Designing a minibinder against a thiamine ABC transporter ATP-binding protein

The target is a bacterial thiamine ABC transporter ATP-binding protein.

Target sequence: MIEIKKLHIALDDWQLTADLSLAQGQFCALIGPSGAGKSTILNAIAGFLPIGPGQIRINGQDLAPLPPAARPVAMLFQEHNLFAHMSIADNVALGINPSLKLTVAEQGAVAEALDQVGLTDMGNRLPRALSGGQRQRASLARAMLRKKDVLLLDEPFAALGPALRKEMLALVADLSRQNGQTVIMVTHHPEDAKIASDITALVDEGHIAQCGRTDAVFASPCEALKRYLGL

Starting binder sequence: DDDEDEEAIEFLKYYFGTDDPEKVLEILKIFRGSDPDDQFEGLREFAKDKKLDKDDSLELFELYFNFLNRPKLFKEIFKN

The predicted pose of the binder on its target:
């Protein structure tokens, strides 16, 4: 599904090299210290950093010649970014038709997205009438309507308390699996990887120092991972 | 500043895969607005006026949500 082969990015006095392969439907967590290269990998996939030919492929398609807007990727953000004067249904509809002039099929898709995140029949409410967790669920519904093959999560839900963050991570993992989507999540919280991911890759000093199934990586951490975890 | 505009214009052309400088200049002016509600409504008006199809409109708002959530990445490009 996602093939990162001999990725090389040079930034000022710093560089990243990476190899990473993900099968369709896998959830990968990139963990590691600040400045190690986690977000650099995410930005390279998204098109905010230039890459060389053949360094990143999604379903066999080279990303390098594709403008970012044409790539089969979408970003999920930590902030809900709901517009206070629009109903929850209209906020969610921005993920399928920003004109808000929805067909019957699009109205049904919005209702289904709300059902999937546990906001059934709440579409007519304004954001102020929802809890913080419910607002986060609305934002997730909007993002999931994009139906991109690859989801990129840049420190998702980092502003939430631990219990709500765990709940939201479990929800996005469940929904992405139901949709057959492949996920790459950047996080500095190792527990996020344990909650949501199948694969964990430790990014350290501009390279992937360890990669494997999440349970195996945490059961047998390399030295760089032990230092990151404070072991 | 003309150098700042040139960099932002080239980024927007790259992002959307377009050579149309007039289209991306309008987007740039909206992103340099001071108020998120004005930016949002400006982008909706732009999409309507240019008759963007659904896919192009979705990518416009995808960039806008990136802009809102990643200020360090976009600060120098858009000067907002």
């Amino acid at each position: 599904m996602i093939e990162i082969k001999k990725l090389h990015i040079a930034l000022d006095d710093w560089q990243l090299t990476a190899d990473l392969s993900l099968a369709q439907g896998q959830f990968c967590a990139l963990i590691g210290p600040s400045g190690a290269g986690k977000s650099t990998i995410l930005n390279a996939i998204a098109g905010f950093l230039p890459i060389g030919p053949g360094q990143i492929r999604i379903n066999g398609q080279d990303l390098a010649p594709l403008p970012p807007a044409a790539r089969p990727v979408a970003m999920l953000f930590q902030e809900h970014n709901l517009f206070a004067h629009m109903s929850i249904a209209d906020n969610v509809a921005l993920g399928i038709n920003p004109s808000l002039k929805l067909t019957v099929a699009e109205q049904g898709a919005v209702a289904e997205a709300l059902d999937q995140v546990g906001l059934t029949d709440m579409g007519n409410r304004l954001p102020r009438a929802l809890s913080g967790g419910q607002r986060q669920r609305a934002s997730l519904a909007r993002a999931m309507l994009r139906k991109k093959d690859v989801l990129l999560l840049d420190e998702p839900f980092a502003a939430l308390g631990p219990a709500l963050r765990k709940e939201m991570l479990a929800l996005v993992a469940d929904l992405s699996r139901q949709n057959g989507q492949t996920v790459i999540m950047v996080t500095h919280h190792p527990e996020d990887a344990k909650i949501a991911s199948d694969i964990t890759a430790l990014v350290d000093e501009g390279h992937i120092a360890q990669c494997g199934r999440t349970d195996a990586v945490f059961a047998s951490p390399c030295e760089a991972l032990k230092r990151y975890l404070g072991l | 500043d003309d150098d700042e505009d040139e960099e932002a214009i080239e980024f927007l052309k790259y992002y959307f895969g377009t050579d149309d400088p007039e289209k991306v200049l309008e987007i740039l002016k909206i992103f340099r607005g001071s108020d998120p509600d004005d930016q949002f409504e400006g982008l909706r008006e732009f999409a309507k006026d240019k008759k963007l199809d659904k896919d192009d409109s979705l990518e416009l708002f995808e960039l806008y949500f990136n802009f809102l959530n990643r200020p360090k990445l976009f600060k120098e490009i858009f000067k907002n």

All structures and statements about binding here come from computation, not from experiment.

Mutant 1. Tyr14→Trp + Glu59→Arg is predicted to impair binding relative to the starting binder, our first template. Trp14 lies against the target's Leu66, Pro67 and Pro68 but lacks the tyrosine's hydrogen bond to the backbone of target Gly47. Arg59 gains a hydrogen bond to the backbone of target Ala69 while giving up salt bridges to target Arg146 and Lys148. A positive charge probably suits these basic neighbours poorly, although either substitution could be responsible.

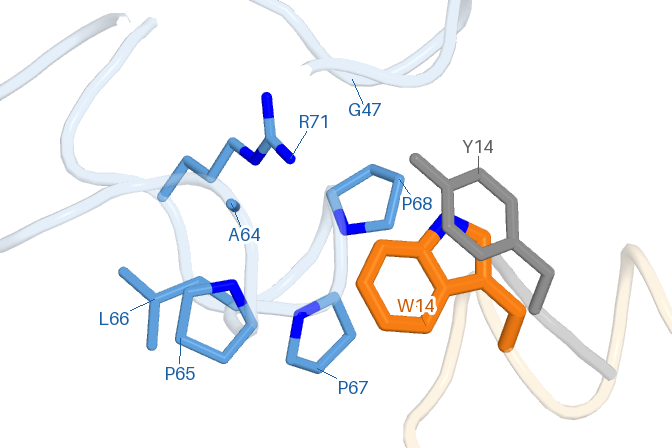
Tyr14→Trp, with the old side chain in gray, the new one in orange, and target residues including Gly47, Pro67 and Pro68 in blue. Only one of the repeated predictions is pictured each time, with dashes for its possible hydrogen bonds; the text follows the consensus of the predictions, so the two can differ.

Mutant 2. With Ala47→Ile + Arg70→Gln, predicted affinity increases. The binder's Ala47 has no steady contact, whereas the larger isoleucine reaches target Ser99. Gln70 keeps the arginine's hydrogen bond to target Asn43 and contact with target Phe77, but loses its salt bridge to target Asp154. The added packing may explain the gain, though the substitutions are not separated here. Both are carried forward in the new template.

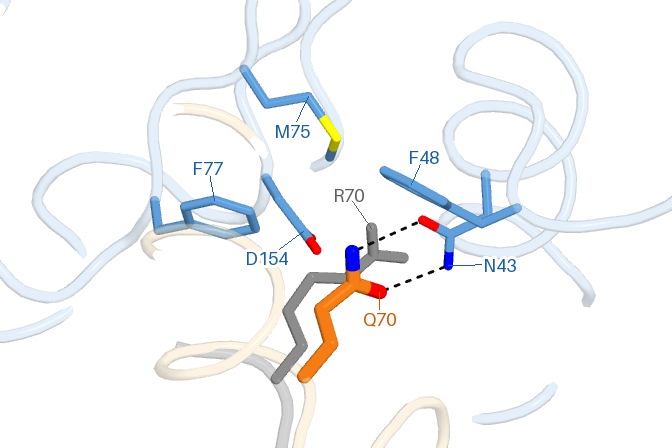
Arg70→Gln beside target Asn43, Phe77 and Asp154.

Mutant 3. Tyr14→Phe + Leu58→Tyr + Asn66→Val comes out far behind in the prediction. Without the hydroxyl, Phe14 touches target Pro68 but loses the hydrogen bond to target Gly47. Leu58 nestles against the target's Gly95, Ile96 and Pro98; the bulkier tyrosine leaves that patch and lies along target Arg146 and Lys148, perhaps for lack of room. Val66 keeps the asparagine's partners, so positions 14 and 58 are the likelier causes.

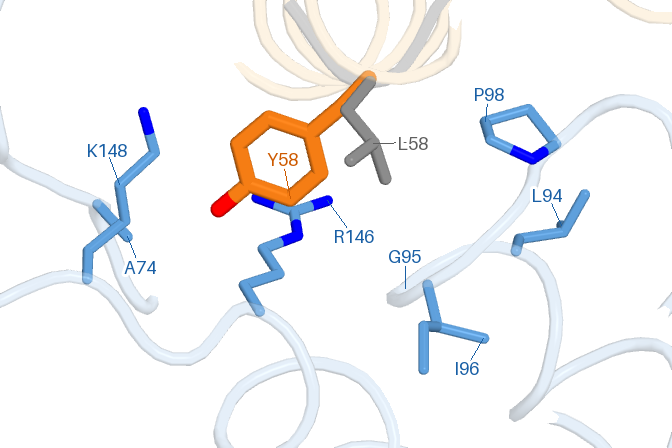
Leu58→Tyr among target Gly95, Ile96, Pro98, Arg146 and Lys148.

Mutant 4. Ser57→Ile + Phe61→Ala + Glu62→Leu is predicted to bind much more weakly. In the template, Ser57 and Phe61 rest on target Pro98, while Glu62 pairs with target Arg146 and hydrogen-bonds to the backbone of target Met75. The mutant cannot be placed reliably on the target, so its contacts are unknown. Chemistry suggests that losing both the carboxylate and the aromatic ring is costly.

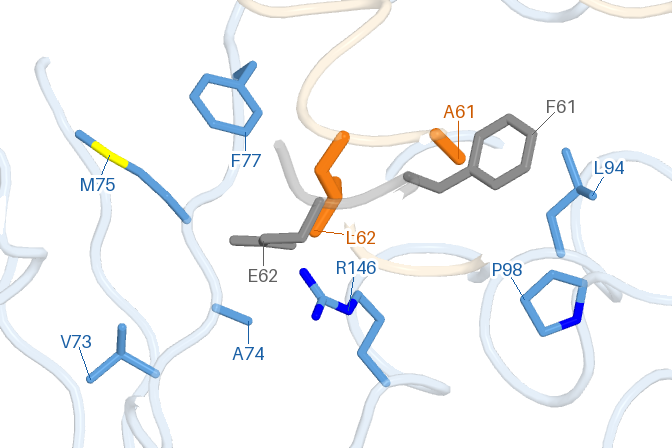
Glu62→Leu + Phe61→Ala with target Met75, Pro98 and Arg146.

Mutant 5. For Phe40→Leu + Phe65→Ile + Phe67→Val, predicted affinity decreases. Leu40 still covers the target's hydrophobic Phe83 and Met86 and adds Leu94, while binder position 67 has no steady contact before or after. Ile65 retains target Phe83 but no longer reaches target Asn81 or Arg142. The short, branched side chain at 65 is a plausible cause, though the binder's Gln70 also loses its hydrogen bond.

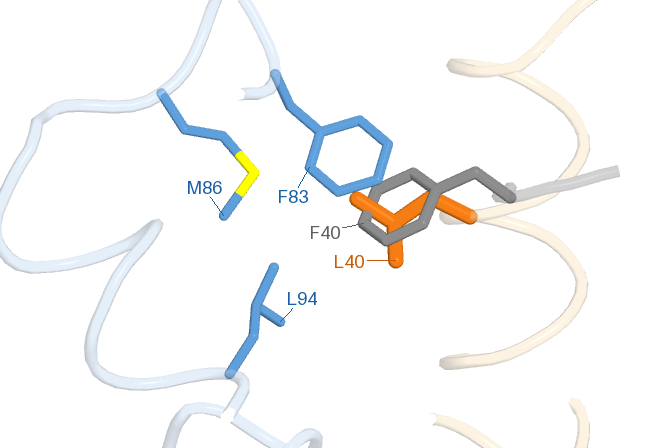
Phe40→Leu beside target Phe83, Met86 and Leu94.

Mutant 6. Phe65→Ile + Leu73→Phe comes out behind in the prediction. This time Ile65 meets only target Phe77, leaving the target's Asn81, Phe83 and Arg142. Phe73 exchanges the leucine's contact with target Phe48 for target Asn43 and Leu49. Isoleucine again fails to cover the surface that Phe65 covers, but the shift at 73 may also contribute.

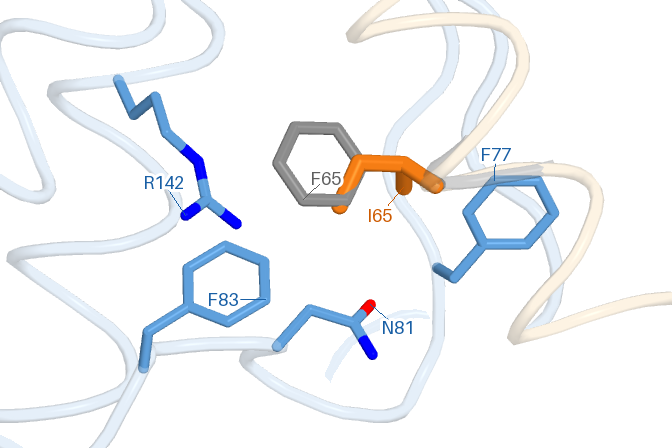
Phe65→Ile with target Phe77, Asn81, Phe83 and Arg142.

Mutant 7. Asn66→His + Leu68→Gln is predicted to bind more weakly. His66 keeps the target's Phe48 and Phe77 and adds Met75, while Gln68 loses the leucine's glancing contact with target Asn81. Nearby, the binder's Asn69 no longer hydrogen-bonds to Asn81. The larger ring may disturb its neighbours, so an added contact need not mean a better interface.

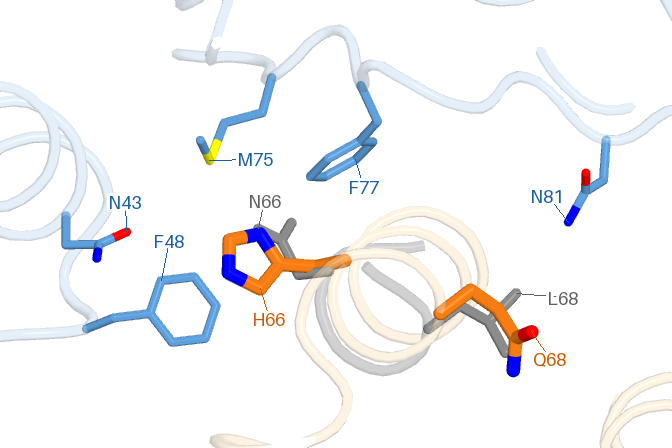
Asn66→His + Leu68→Gln near target Phe48, Met75, Phe77 and Asn81.

Mutant 8. With Tyr14→Asp + Ser57→Glu + Leu68→Tyr, predicted affinity decreases sharply. The short Asp14 only grazes target Gly47 and Pro68, where tyrosine supplies a hydrogen bond and a ring to lay against the proline. Glu57 scarcely meets target Pro98, the serine's partner. Tyr68 finds target His80, but binder Asn69 again loses its hydrogen bond. Carboxylates are probably poor partners for these nonpolar prolines.

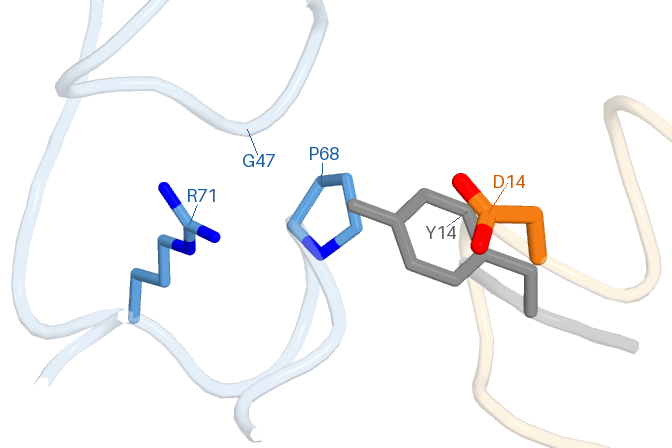
Tyr14→Asp beside target Gly47, Pro68 and Arg71.

Mutant 9. Glu59→Ile + Phe65→Met is predicted to impair binding. Ile59 stays against target Ala69 but cannot form the glutamate's salt bridges. Met65 keeps only target Asn81, and the binder's Phe61 takes over the contacts with target Phe83 and Arg142. Binder Glu62 also loses its hydrogen bond to the target backbone. Since Phe61 appears to compensate for the missing ring, position 59 is the more likely source of the loss.

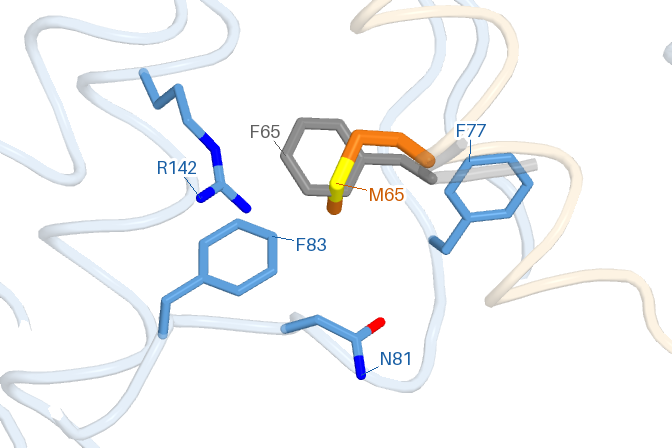
Phe65→Met among target Phe77, Asn81, Phe83 and Arg142.

Mutant 10. Tyr14→Asp + Leu58→Ile + Glu62→Trp falls far behind in the prediction. Asp14 again makes only marginal contact, and Ile58 keeps the target's Ile96 and Pro98 but loses Gly95 and Arg146. Trp62 spreads over the target's Gly95, Arg142, Ala143 and Arg146 and hydrogen-bonds to the Gly95 backbone, replacing the glutamate's polar links. This new surface apparently cannot offset the missing salt bridge and the other losses.

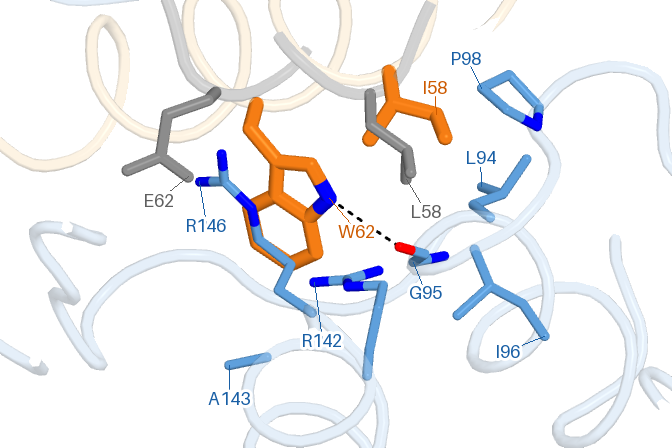
Glu62→Trp + Leu58→Ile with target Gly95, Ile96, Arg142 and Arg146.

Mutant 11. Glu26→Gln + Phe61→Val + Asn66→Thr leaves predicted affinity about the same, and the template is kept. Binder position 26 has no steady contact in either form. Val61 still touches target Pro98, and Thr66 sits against target Phe48 and Phe77 as asparagine does. The binder's Phe74 loses contact with Phe48 at no evident cost. A ring at 61 seems dispensable here, where binder Phe65 is present.

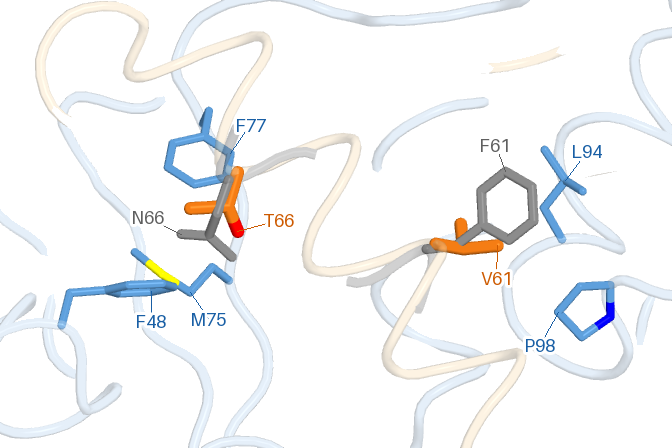
Asn66→Thr + Phe61→Val near target Phe48, Phe77 and Pro98.

Mutant 12. Phe40→Leu + Gln70→Arg comes out roughly level in the prediction and is not adopted. Leu40 meets target Phe83 and Met86 just as phenylalanine does. Arg70 restores the salt bridge to target Asp154 and adds target Met75, while binder Ile47 slips off target Ser99. Unless opposing effects cancel, both positions tolerate these exchanges, and the salt bridge adds little.

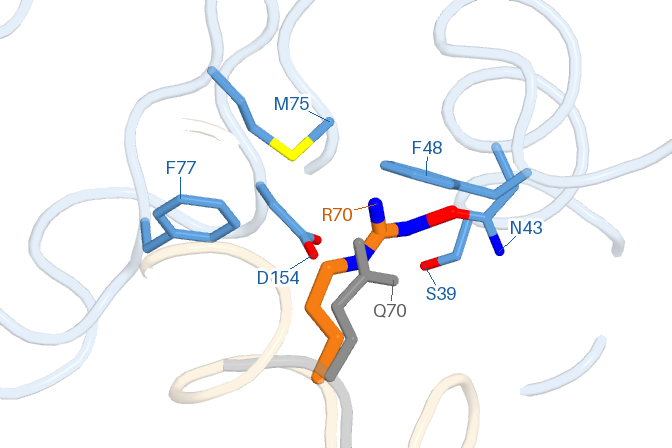
Gln70→Arg beside target Asn43, Met75, Phe77 and Asp154.

Mutant 13. Phe40→Met + Leu58→Ile + Glu62→Arg is predicted to impair binding severely. Met40 preserves the phenylalanine's contacts, and Ile58 loses target Gly95. Arg62 touches target Ala74, forfeits the hydrogen bond to target Met75, and puts a positive charge beside target Arg146. Turning a salt bridge into a repulsion is probably the main cost.

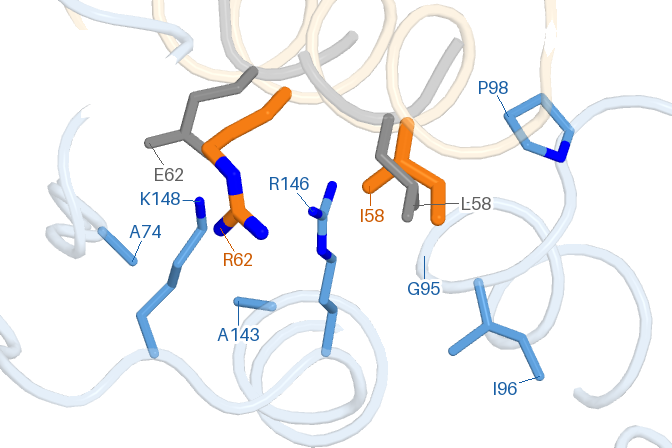
Leu58→Ile + Glu62→Arg with target Ala74, Gly95, Pro98 and Arg146.

Mutant 14. Glu59→Phe + Asn69→Thr is predicted to bind far more weakly. Phe59 lies on target Pro68 and Ala69 with no charge to offer target Arg146 or Lys148. Thr69 keeps target Phe77 but lacks the asparagine's hydrogen bond to target Asn81, possibly because it is too short. Binder Glu62 also loses its hydrogen bond, so the damage may be spread across these polar links.

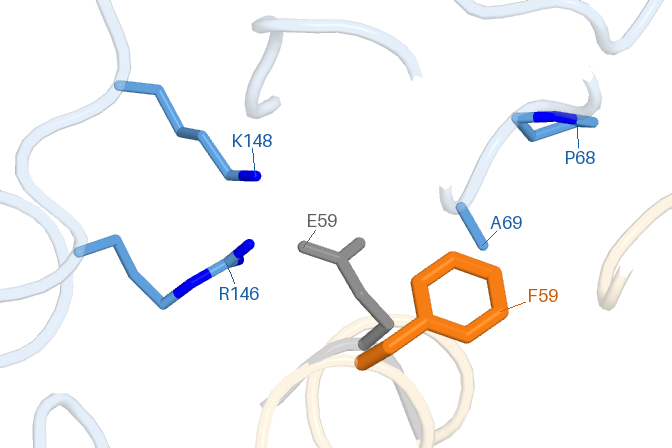
Glu59→Phe near target Pro68, Ala69, Arg146 and Lys148.

Mutant 15. Arg44→Leu + Phe65→His brings a large decrease in predicted affinity. The long Arg44 reaches target Leu100, whereas leucine merely brushes target Pro98. His65 contacts the target's Phe77 and Asn81 but abandons Phe83 and Arg142, and binder Asn69 loses its hydrogen bond. Shorter reach at 44 and a more polar ring at 65 may both matter.

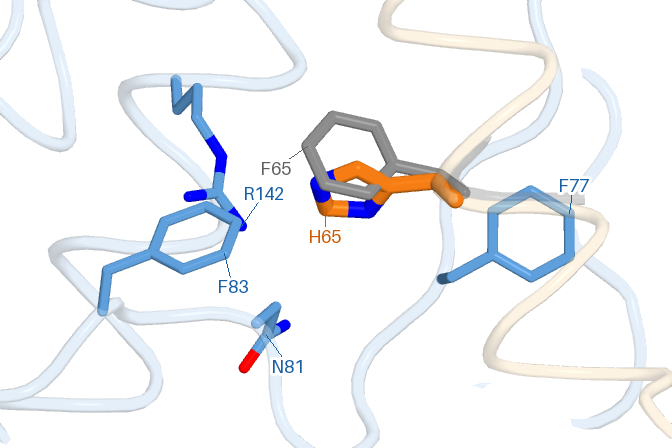
Phe65→His among target Phe77, Asn81, Phe83 and Arg142.

Mutant 16. Glu62→Asp + Phe65→Met + Phe74→Lys is predicted to bind more tightly and becomes the template. Asp62 keeps the salt bridge to target Arg146 without the hydrogen bond to target Met75. As in mutant 9, Met65 touches target Asn81 while binder Phe61 takes up target Phe83 and Arg142; binder Leu68 now also settles against Asn81. Lys74 gives up the contact with target Phe48. Repacking around Phe61 may help, but it also occurs in mutant 9, so the contacts do not fully explain the gain.

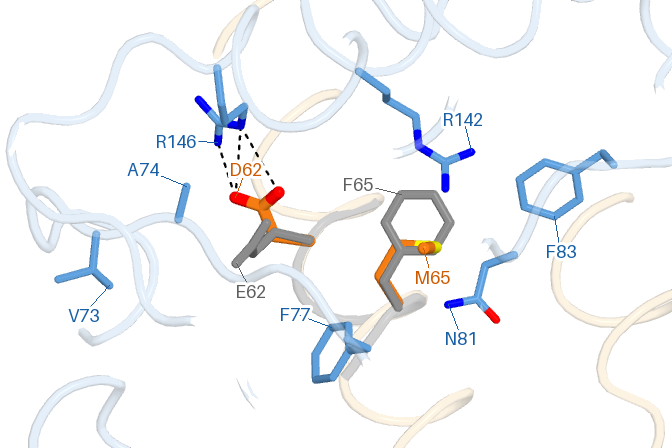
Phe65→Met + Glu62→Asp with target Asn81, Phe83, Arg142 and Arg146.

Mutant 17. Tyr14→Arg + Glu59→Ser + Phe61→Val comes out far behind the new template in the prediction. Arg14 retains the hydrogen bond to target Gly47 but loses target Pro68. Glu59 touches only target Ala69 in this template, and serine keeps that contact and adds a hydrogen bond to its backbone. Val61 holds the target's Pro98 but loses Phe83, Leu94 and Arg142. Valine is tolerated in mutant 11, which suggests that the ring at 61 matters more once Phe65 is gone, although Arg14 may share the blame.

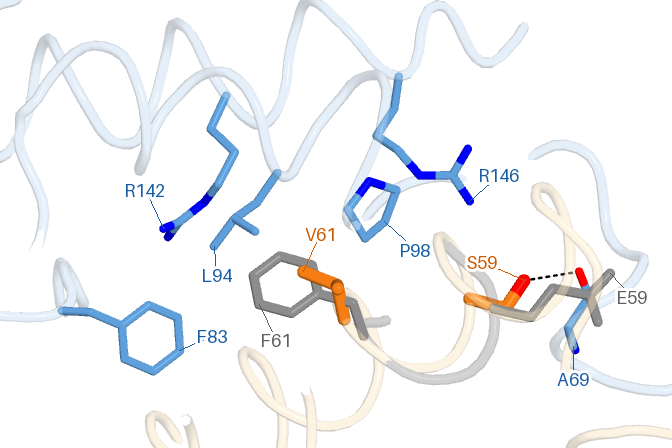
Phe61→Val + Glu59→Ser near target Ala69, Phe83, Leu94, Pro98 and Arg142.

The best design overall is mutant 16, which carries Ala47→Ile + Glu62→Asp + Phe65→Met + Arg70→Gln + Phe74→Lys relative to the start. It is predicted to bind far more tightly than the starting binder, and its interface is modelled with confidence.

Final binder sequence: DDDEDEEAIEFLKYYFGTDDPEKVLEILKIFRGSDPDDQFEGLREFIKDKKLDKDDSLELFDLYMNFLNQPKLKKEIFKN

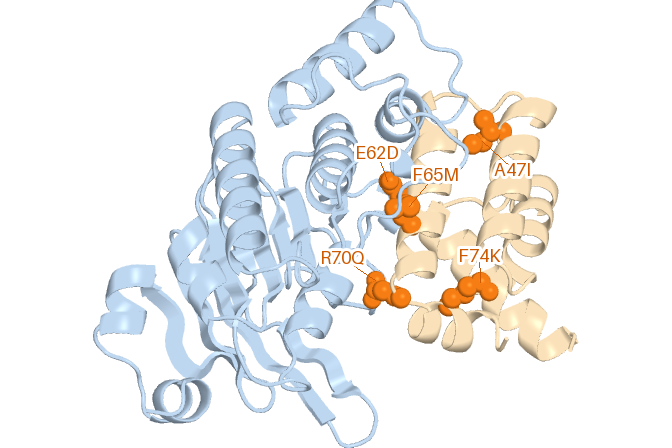
The whole final complex, with the target in pale blue, the binder in pale orange, and side chains that differ from the start as orange spheres.

What does this target want from a binder? The predictions favor an interface built around the binder's fourth helix. They prefer leucine at 58 against the target's Gly95, Ile96 and Pro98, an acidic side chain at 62 facing target Arg146, and asparagine at 69 to hydrogen-bond with target Asn81. They also favor a phenylalanine against target Phe83 and Arg142, supplied either from position 65 or, when 65 is methionine, from 61. Glutamate remains the preferred residue at 59, although its salt bridges are absent from the final model and it is never replaced on its own.

On one flank, the predictions favor binder Tyr14, which combines a hydrogen bond to target Gly47 with ring contact on target Pro68. The binder's Phe11 and Tyr15, never varied, join its Leu73 around target Phe48. On the other flank, the favored design places a hydrophobic residue at 40 against target Phe83 and Met86, with Arg44 and Ile47 along the target loop from Pro98 to Leu100. Some latitude appears at 40 (phenylalanine or leucine), 66 (asparagine or threonine) and 70 (glutamine or arginine), and position 74 need not touch the target.

The predictions disfavor designs that put a positive or hydrophobic residue at 62, replace Tyr14, Leu58 or Glu59, or use isoleucine or histidine at 65. Because every mutant combines substitutions, these preferences are inferences from recurring patterns.